# Shaping a nanobody against a PRC-barrel domain

The target is a PRC-barrel domain protein from *Methanohalophilus*: MNGSAPKFLSASTIEKDKVEDLNGEDIGHIEELMIDLDFGTVAYAALSFKDKLFAVPWEALSLKEGEHRFVFHHDRSLLEESEGFDRDNWPLSNERKWLTDVYSKYGFAPYWEK

The starting binder is a nanobody (VHH): QVKLEESGGGLVQAGGSLRLSCAASGRTFSRYSMGWFRQTPGKERELVAAIILIGGYAHYADSVKGRFTISRDNAKSTVYLQMNSLKPEDTAVYYCAAFGYGGEGFYWGPGTQVTVSS

This is the structural model for those sequences.
């Protein structure tokens, strides 16, 4: 492992990448990456799971090397117990209060707190 | 960056036990969920056990449930895999992994060979 070369992927390449759970079973795909315009970072991934979208912190997903696939770090019950949202009714884009709750649910400190 | 180094692999007879250790970079250790994967030639790496950051709950592959135990010692920045009642099908290279954030992917150790003879 060496950090001498930057690593980046196009957002359009990440969209539609499959997502699997810890058992390697497909659970959905990345519908969108939502970028925080103030910080220049991924605010959350919109994960398509069972006909709904779920805001998932970037920290809760890991790219599977050499593949266009991600691993979701938690049991799918975390998604099943969440309300989710429809593609036509996205969470508010002008405040982060609701996203704080998402980060807390996954056990991560929000990126904007550092 | 996370640097991981496994130890404890080796040759053991069926029914025996081994304990794998994975030393991790100090202060970054507590930020990541950790796991053990294994790989046999010609197959993808498969998850064996993970210890999830939130709640500290352990997840196990069905094939090892009840026989293997994952644990972590944050003071020593170390993750362990206790492997009991080993079977020949447990033979593989075992990799320690840190679950990196998004595009970071996984951070891997170099792996340690476990060979279970019948």
């Amino acid at each position: 492992m060496n950090g001498s070369a930057p690593k980046f992927l196009s957002a359009s390449t990440i969209e539609k990448d499959k997502v699997e759970d810890l058992n390697g079973e497909d659970i959905g795909h990345i519908e969108e990456l939502m970028i925080d315009l103030d910080f220049g970072t991924v605010a959350y991934a919109a994960l398509s799971f069972k006909d709904k979208l779920f805001a998932v912190p970037w920290e809760a997903l890991s790219l599977k090397e050499g593949e266009h696939r991600f691993v979701f770090h938690h049991d799918r019950s975390l998604l099943e117990e969440s309300e989710g949202f429809d593609r036509d009714n996205w969470p508010l884009s002008n405040e982060r209060k609701w996203l704080t709750d998402v980060y807390s649910k996954y056990g991560f400190a929000p990126y904007w707190e550092k | 960056q996370v640097k991981l180094e496994e130890s404890g692999g080796g040759l053991v007879q069926a029914g025996g036990s081994l304990r794998l250790s994975c030393a991790a970079s100090g202060r970054t250790f507590s930020r990541y969920s950790m796991g053990w994967f294994r790989q046999t030639p010609g197959k993808e790496r498969e998850l064996v056990a993970a210890i999830i950051l939130i709640g500290g709950y352990a997840h196990y592959a069905d094939s090892v449930k009840g026989r293997f135990t994952i644990s972590r010692d944050n003071a020593k920045s170390t993750v362990y895999l206790q492997m009991n009642s080993l079977k020949p099908e447990d033979t593989a290279v075992y990799y320690c992994a840190a679950f990196g954030y998004g595009g970071e992917g996984f951070y891997w150790g170099p792996g340690t060979q476990v060979t279970v003879s019948s």

The site spans the target's strand residues Leu61 to Leu63 and Val71, along with loops carrying Leu22, Trp58, Glu59, His73, His74, Gly107 and Phe108. The nanobody's CDR3 loop makes backbone hydrogen bonds around target Ser62, while CDR2 reaches target His74 and Gly107. Numbering is sequential along each chain and follows no antibody scheme.

Every structure and binding effect described here is computed, not measured. Each variant is built on the best design so far, called the parent, and compared with it.

## CDR3 and its CDR2 neighbors

The first variant, Gly100→Leu + Gly102→Leu + Gly105→His + Phe106→Ile, is predicted to bind far more weakly than the starting design. In the parent's CDR3, the Gly100 backbone hydrogen-bonds to target Ser62, Gly102 pairs with the backbone of target Trp58, Leu61 and Leu63, and Phe106 rests on target Ser62 and Val71. The variant cannot be placed reliably. Glycine allows tight turns and close approaches, so added side chains may keep this loop off the strand.

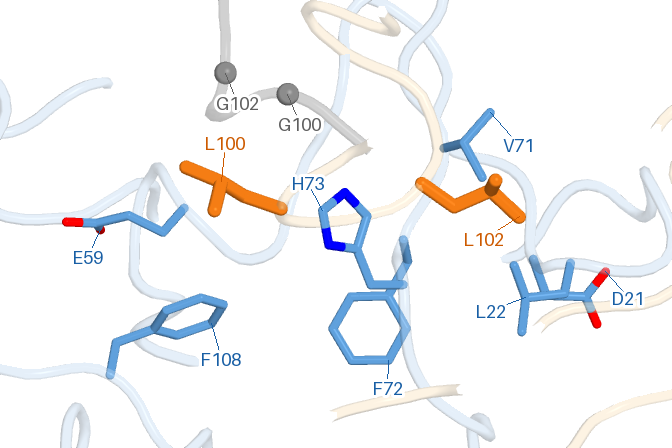
Gly102→Leu and Gly100→Leu, overlaid on the parent's pose near target Glu59, Val71 and His73, with old side chains gray, new ones orange and target residues blue. Here and below, any dashes link polar atoms that lie close in one sampled model; the description keeps to bonds found in a majority of the models.

Ile52→His + Phe99→Val + Gly102→Trp + Gly105→Val scores far below the parent, with no dependable binding geometry. It shrinks Phe99, which lies against target Leu22 and His73, and puts the largest side chain at Gly102. Crowding there is plausible, though the combined substitutions leave the cause open.

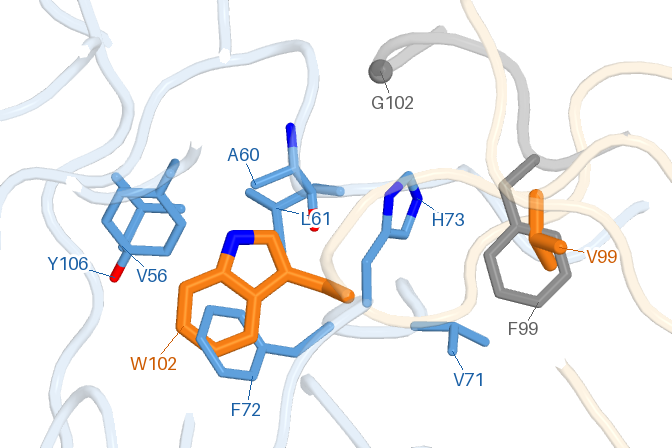
Gly102→Trp and Phe99→Val on the parent's pose, near target Leu61, Val71 and His73.

Ile52→Gly + Leu53→Pro + Phe99→Pro + Gly103→Pro is predicted to be severely damaging. Of the residues replaced, only Phe99 makes substantial contact, yet no convincing complex forms. Proline restricts the backbone and removes its hydrogen-bond donor, so the new CDR3 prolines may distort that loop.

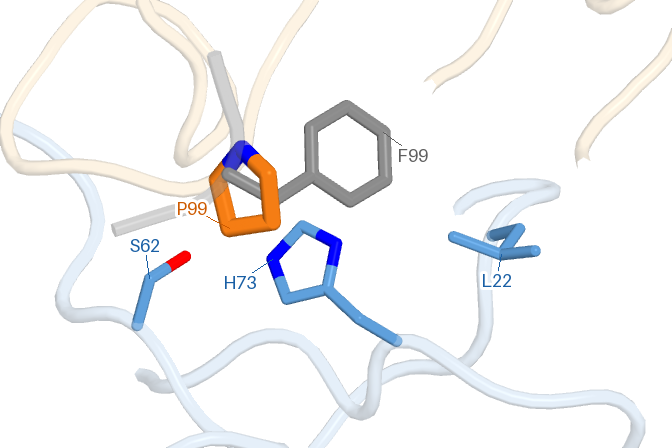
Phe99→Pro beside target Leu22, Ser62 and His73.

With Phe99→Leu alone, the nanobody is expected to be a weaker binder. Leucine still meets target Leu22 and His73, and the binder's Gly100 gains a hydrogen bond to that histidine. However, binder His59 loses its packing against target Leu22, and Tyr101 leaves target Phe108. The smaller side chain seems to resettle its neighbors at a net cost.

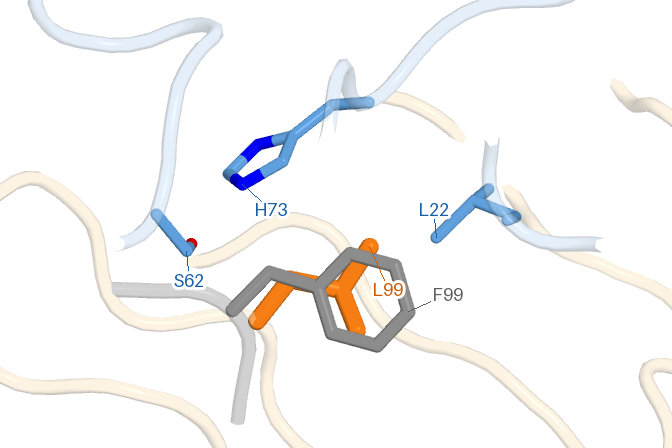
Phe99→Leu with target Leu22, Ser62 and His73.

Ile52→Tyr + Phe99→Ser + Gly100→Tyr + Tyr101→Lys is predicted to destabilize the complex greatly, leaving its arrangement uncertain. Serine gives up the hydrophobic bulk at position 99, and tyrosine may crowd the backbone bond at 100. Lysine might complement target Glu59, but it replaces a ring that contacts both that residue and target Phe108.

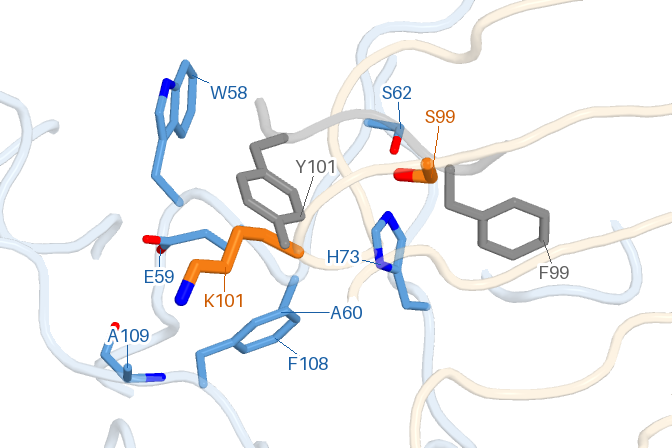
Tyr101→Lys and Phe99→Ser on the parent's pose, near target Glu59, His73 and Phe108.

Much weaker binding is predicted for Phe99→Trp + Tyr101→Ile. Both positions stay hydrophobic, yet the nanobody finds no clear seat, suggesting that shape matters beside target His73 and Glu59. The starting design remains the parent.

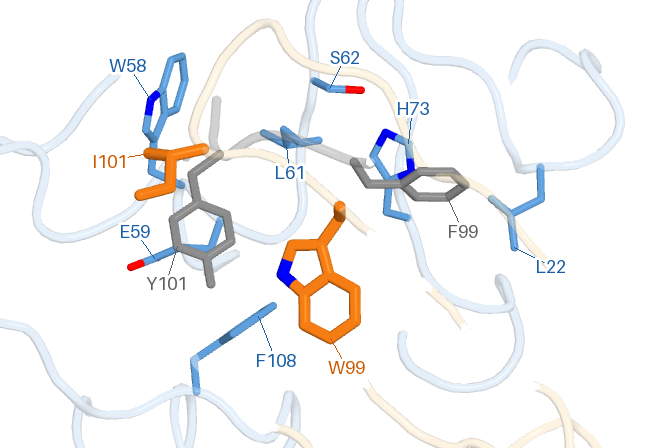
Phe99→Trp and Tyr101→Ile among target Leu22, Glu59, His73 and Phe108.

## CDR2 and the target loop around Phe108

Leu53→Pro + Ile54→Val + Gly55→Asn + Phe99→Leu is predicted to bind more tightly and becomes the parent. The nanobody shifts on the target. Pro53 now sits against target Phe108, which Leu53 only grazed. Val54 gives up isoleucine's contacts with target His74 and Tyr106, lies along target Gly107 to Ala109, and forms a backbone-to-backbone hydrogen bond with Gly107. Asn55 reaches that same glycine from a position that had no steady contact.

Leu99 keeps target Leu22 and His73 as partners. In CDR1, Arg31 gains a salt bridge to target Glu59, and Ser33 a hydrogen bond to target His73. Since Phe99→Leu is unfavorable alone, the CDR2 substitutions probably supply the benefit, although none can be singled out.

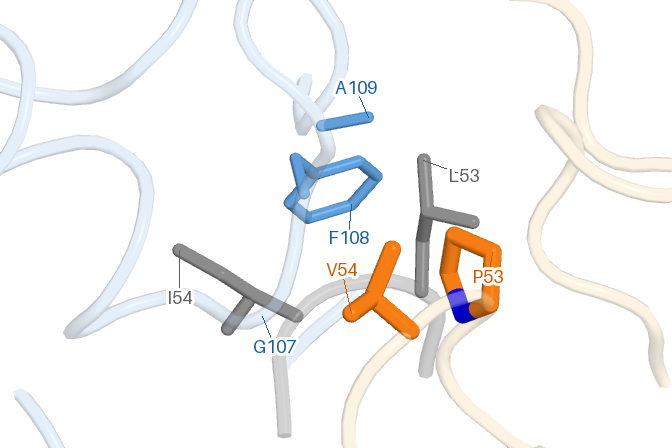
Ile54→Val and Leu53→Pro against target Gly107, Phe108 and Ala109, with the old binder overlaid on the new pose.

Pro53→Lys + Gly100→Ile scores far below this new parent and has no trustworthy placement. It removes the proline ring from target Phe108 and adds a branched side chain where the Gly100 backbone bonds to target Ser62 and His73. Either could spoil the fit.

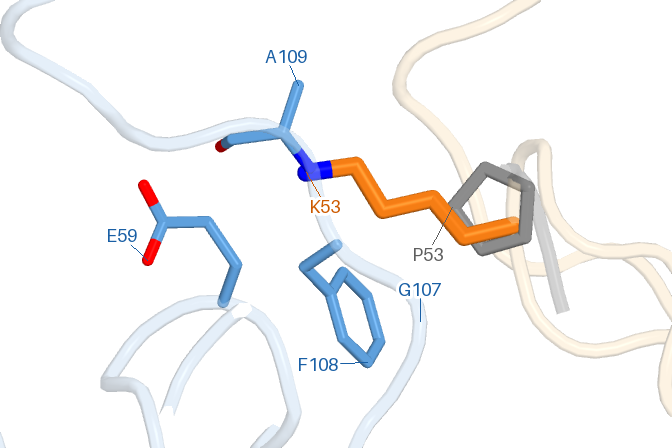
Pro53→Lys on the parent's pose, near target Glu59 and Phe108.

Arg31→Glu + Ser33→Lys + His59→Arg + Gly102→Tyr is expected to be a much weaker binder. No reliable complex emerges, but the parent suggests reasons. Glutamate at 31 would face the like charge of target Glu59, long cationic side chains would crowd target His73 and His74, and tyrosine could obstruct the backbone bond from Gly102 to target Leu61.

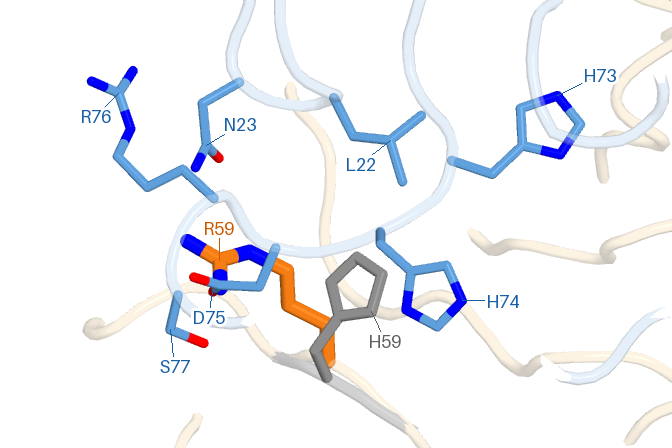
His59→Arg on the parent's pose, near target Leu22, His73, His74 and Asp75.

The combination Val54→Leu + Tyr101→Glu + Glu104→Phe + Gly105→Ile is predicted to be highly damaging, and its binding mode is unresolved. In the parent, Val54 and Glu104 pair with the backbone of target Gly107 and Leu63, respectively. Larger residues may disturb those pairings, while Glu101 would bring a negative charge to target Glu59.

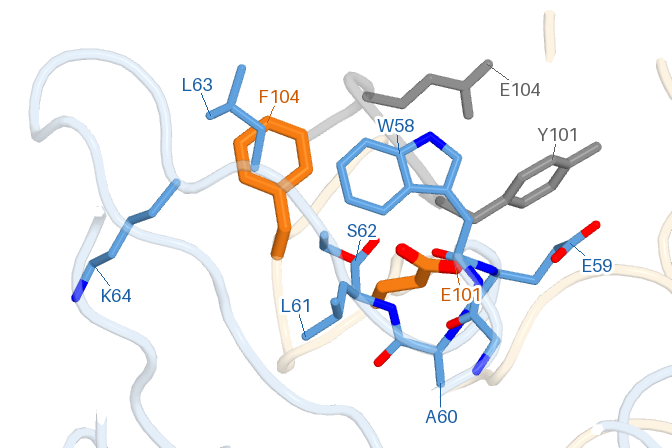
Tyr101→Glu and Glu104→Phe on the parent's pose, along target Pro57 to Lys64.

Ile52→Met + Pro53→Ile is predicted to bind more weakly. Ile52 nestles among target His73, His74, Gly107 and Phe108, whereas methionine retains only His74. Ile53 still touches target Phe108, but Arg31 loses its salt bridge and Ser33 its hold on target His73. New CDR3 contacts apparently do not compensate, and the branched isoleucine may simply fill the space at 52 better.

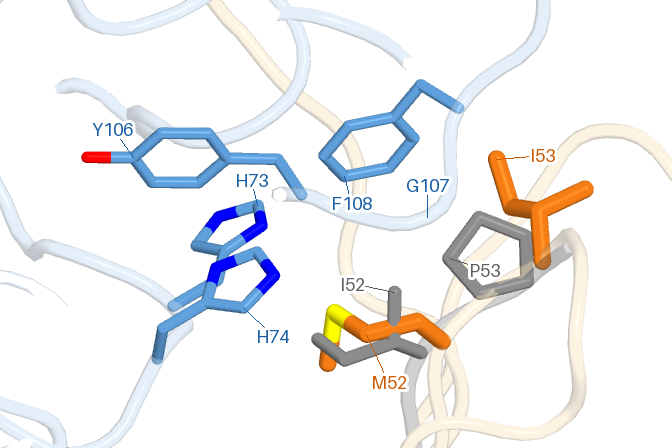
Ile52→Met and Pro53→Ile beside target His73, His74, Gly107 and Phe108.

## Around target Glu59, His73 and Phe108

Tyr101→Phe + Phe106→Tyr is predicted to be tolerated, scoring about level with the parent. Phe101 keeps target Glu59 and adds target Trp58, while Tyr106 keeps target Ser62 but loses target Leu22 and Val71. Gains and losses may cancel, and the substitutions are not carried forward.

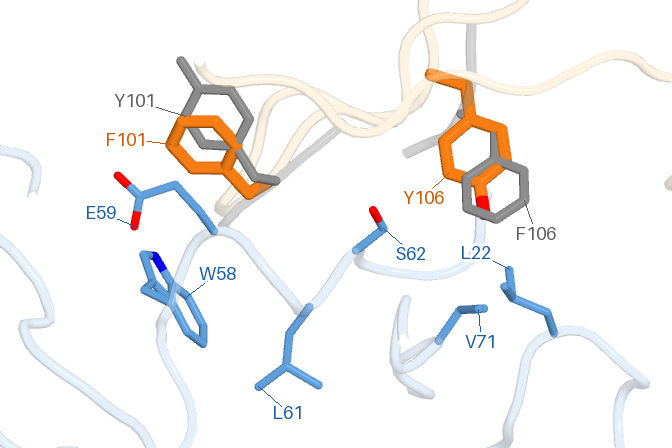
Phe106→Tyr and Tyr101→Phe with target Trp58, Glu59, Ser62 and Val71.

For Pro53→Gln + Glu104→Leu, the prediction is a greatly destabilized complex with no settled geometry. Flexible, polar glutamine replaces the ring against target Phe108. Glu104 bonds to target Leu63 through its backbone, so the contacts offer no clear reason for its side chain to matter.

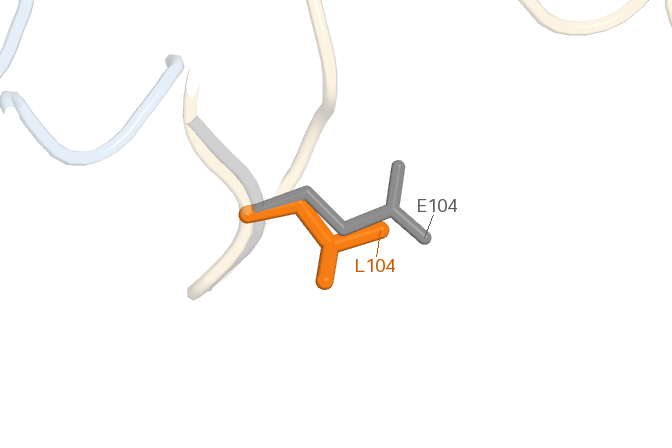
Glu104→Leu, with no target residue close enough to be drawn.

On its own, Pro53→Val scores far below the parent. Valine could in principle cover target Phe108 too, yet the variant cannot be docked with confidence. Proline's backbone constraint may help shape this version of CDR2. Still, isoleucine here gives a defined complex alongside Met52, so the size of the drop is unexplained.

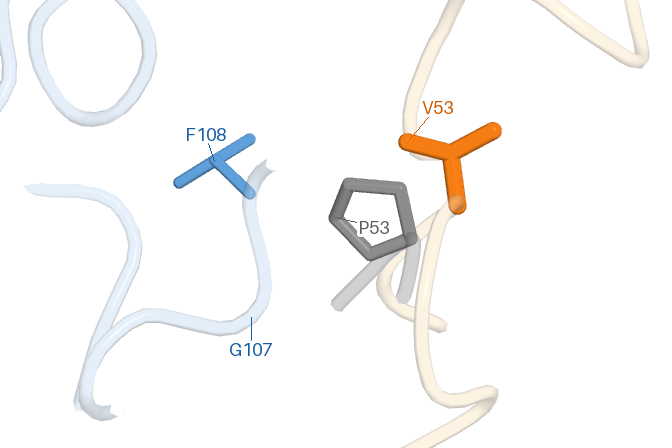
Pro53→Val next to target Gly107 and Phe108.

Ser33→Asp is predicted to bind far more weakly. The parent's serine tucks against target His73 and hydrogen-bonds to it, while the variant yields no credible arrangement. Aspartate can bond to histidine, but it is larger and its charge is costly to bury, which may be the problem here.

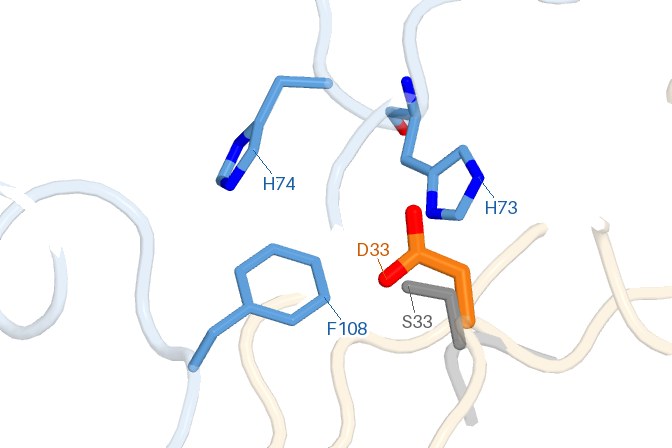
Ser33→Asp on the parent's pose, near target His73, His74 and Phe108.

Tyr101→His is predicted to be advantageous and is carried forward. Histidine lies against target Glu59 as tyrosine did, and the binder's Gly102 regains a backbone hydrogen bond to target Leu63. The smaller polar ring may suit its acidic neighbor and let CDR3 settle closer to the strand.

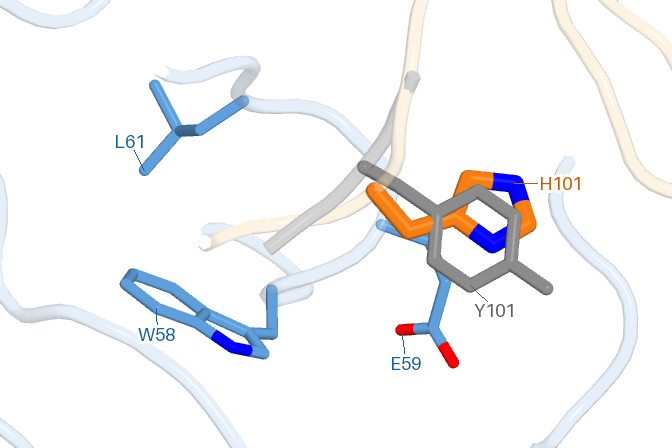
Tyr101→His beside target Trp58, Glu59 and Leu61.

## The flanks of CDR2 and the CDR1 loop

Ala50→Val + Tyr57→Met is expected to be a stronger binder and becomes the parent. Valine makes hydrophobic contact with target Leu22, which alanine scarcely reached, while residue 57 only brushes target His74 before and after. Binder His59 trades its hydrogen bond to the backbone of target His73 for bonds to target His74 and Asp75. Leu99 lets go of target Leu22, and Gly100 loses its bond to target His73. Better filling by valine is a plausible explanation, but neither substitution is tested alone.

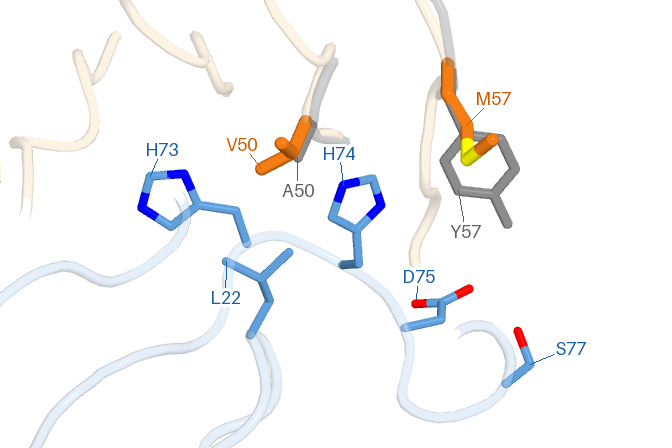
Ala50→Val and Tyr57→Met with target Leu22, His74 and Asp75.

Ser33→Phe + His59→Asn is predicted to destabilize the complex severely, and the nanobody's position becomes uncertain. Both original residues hydrogen-bond to the target's His73 to Asp75 loop. Phenylalanine adds bulk and lacks serine's hydroxyl, while asparagine may be too short to replace histidine.

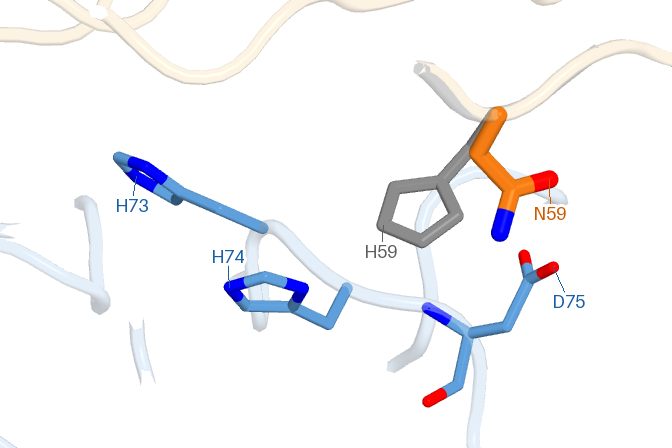
His59→Asn facing target His73, His74 and Asp75.

Arg31→Ser leaves predicted binding about unchanged, and the parent is kept. By this stage, Arg31 hydrogen-bonds to the backbone of target Ala109 instead of pairing with target Glu59. Serine merely skims target Phe108, suggesting that the arginine's bond contributes little.

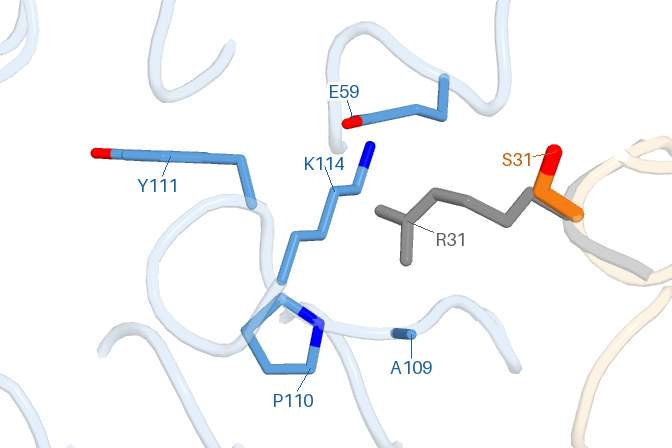
Arg31→Ser near target Glu59, Ala109 and Pro110.

## What this surface asks of a binder

The best design carries Ala50→Val + Leu53→Pro + Ile54→Val + Gly55→Asn + Tyr57→Met + Phe99→Leu + Tyr101→His. It scores far above the starting nanobody, with a confidently predicted interface.

Its sequence is: QVKLEESGGGLVQAGGSLRLSCAASGRTFSRYSMGWFRQTPGKERELVAVIIPVNGMAHYADSVKGRFTISRDNAKSTVYLQMNSLKPEDTAVYYCAALGHGGEGFYWGPGTQVTVSS

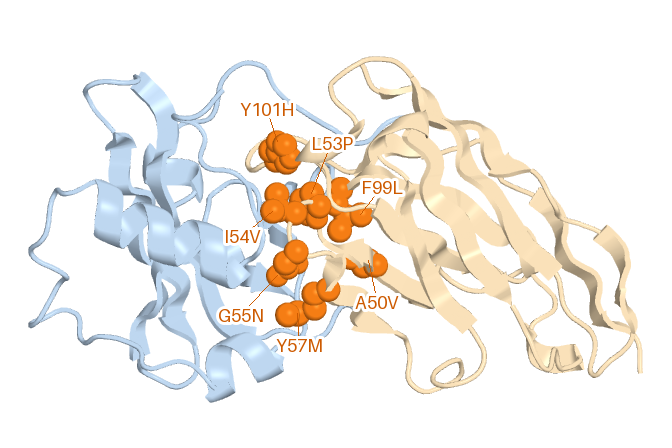
The whole final complex, with the target pale blue, the binder pale orange and side chains that differ from the start as orange spheres.

The predictions favor a CDR3 that presents its backbone to the target's Leu61 to Leu63 strand, through Gly100, Gly102 and Glu104. Around it, they favor histidine at 101 against target Glu59 and retain an aromatic ring at 106. Position 99 supplies a hydrophobic contact with target His73, though leucine is never shown to beat phenylalanine there.

In CDR2, the preferred side chains are compact and nonpolar: Val50 joins framework Leu47 on target Leu22, Ile52 bridges target His73 and Phe108, and Pro53 and Val54 fit the target's Gly107 to Ala109 loop. The target's His73 to Asp75 loop is served by polar partners, a small Ser33 and His59. Binder position 31 appears more forgiving.

The predictions argue most directly against aspartate at 33 and valine at 53. Bulky replacements for the CDR3 glycines and acidic residues facing target Glu59 also look worth avoiding, although that evidence comes only from combined substitutions.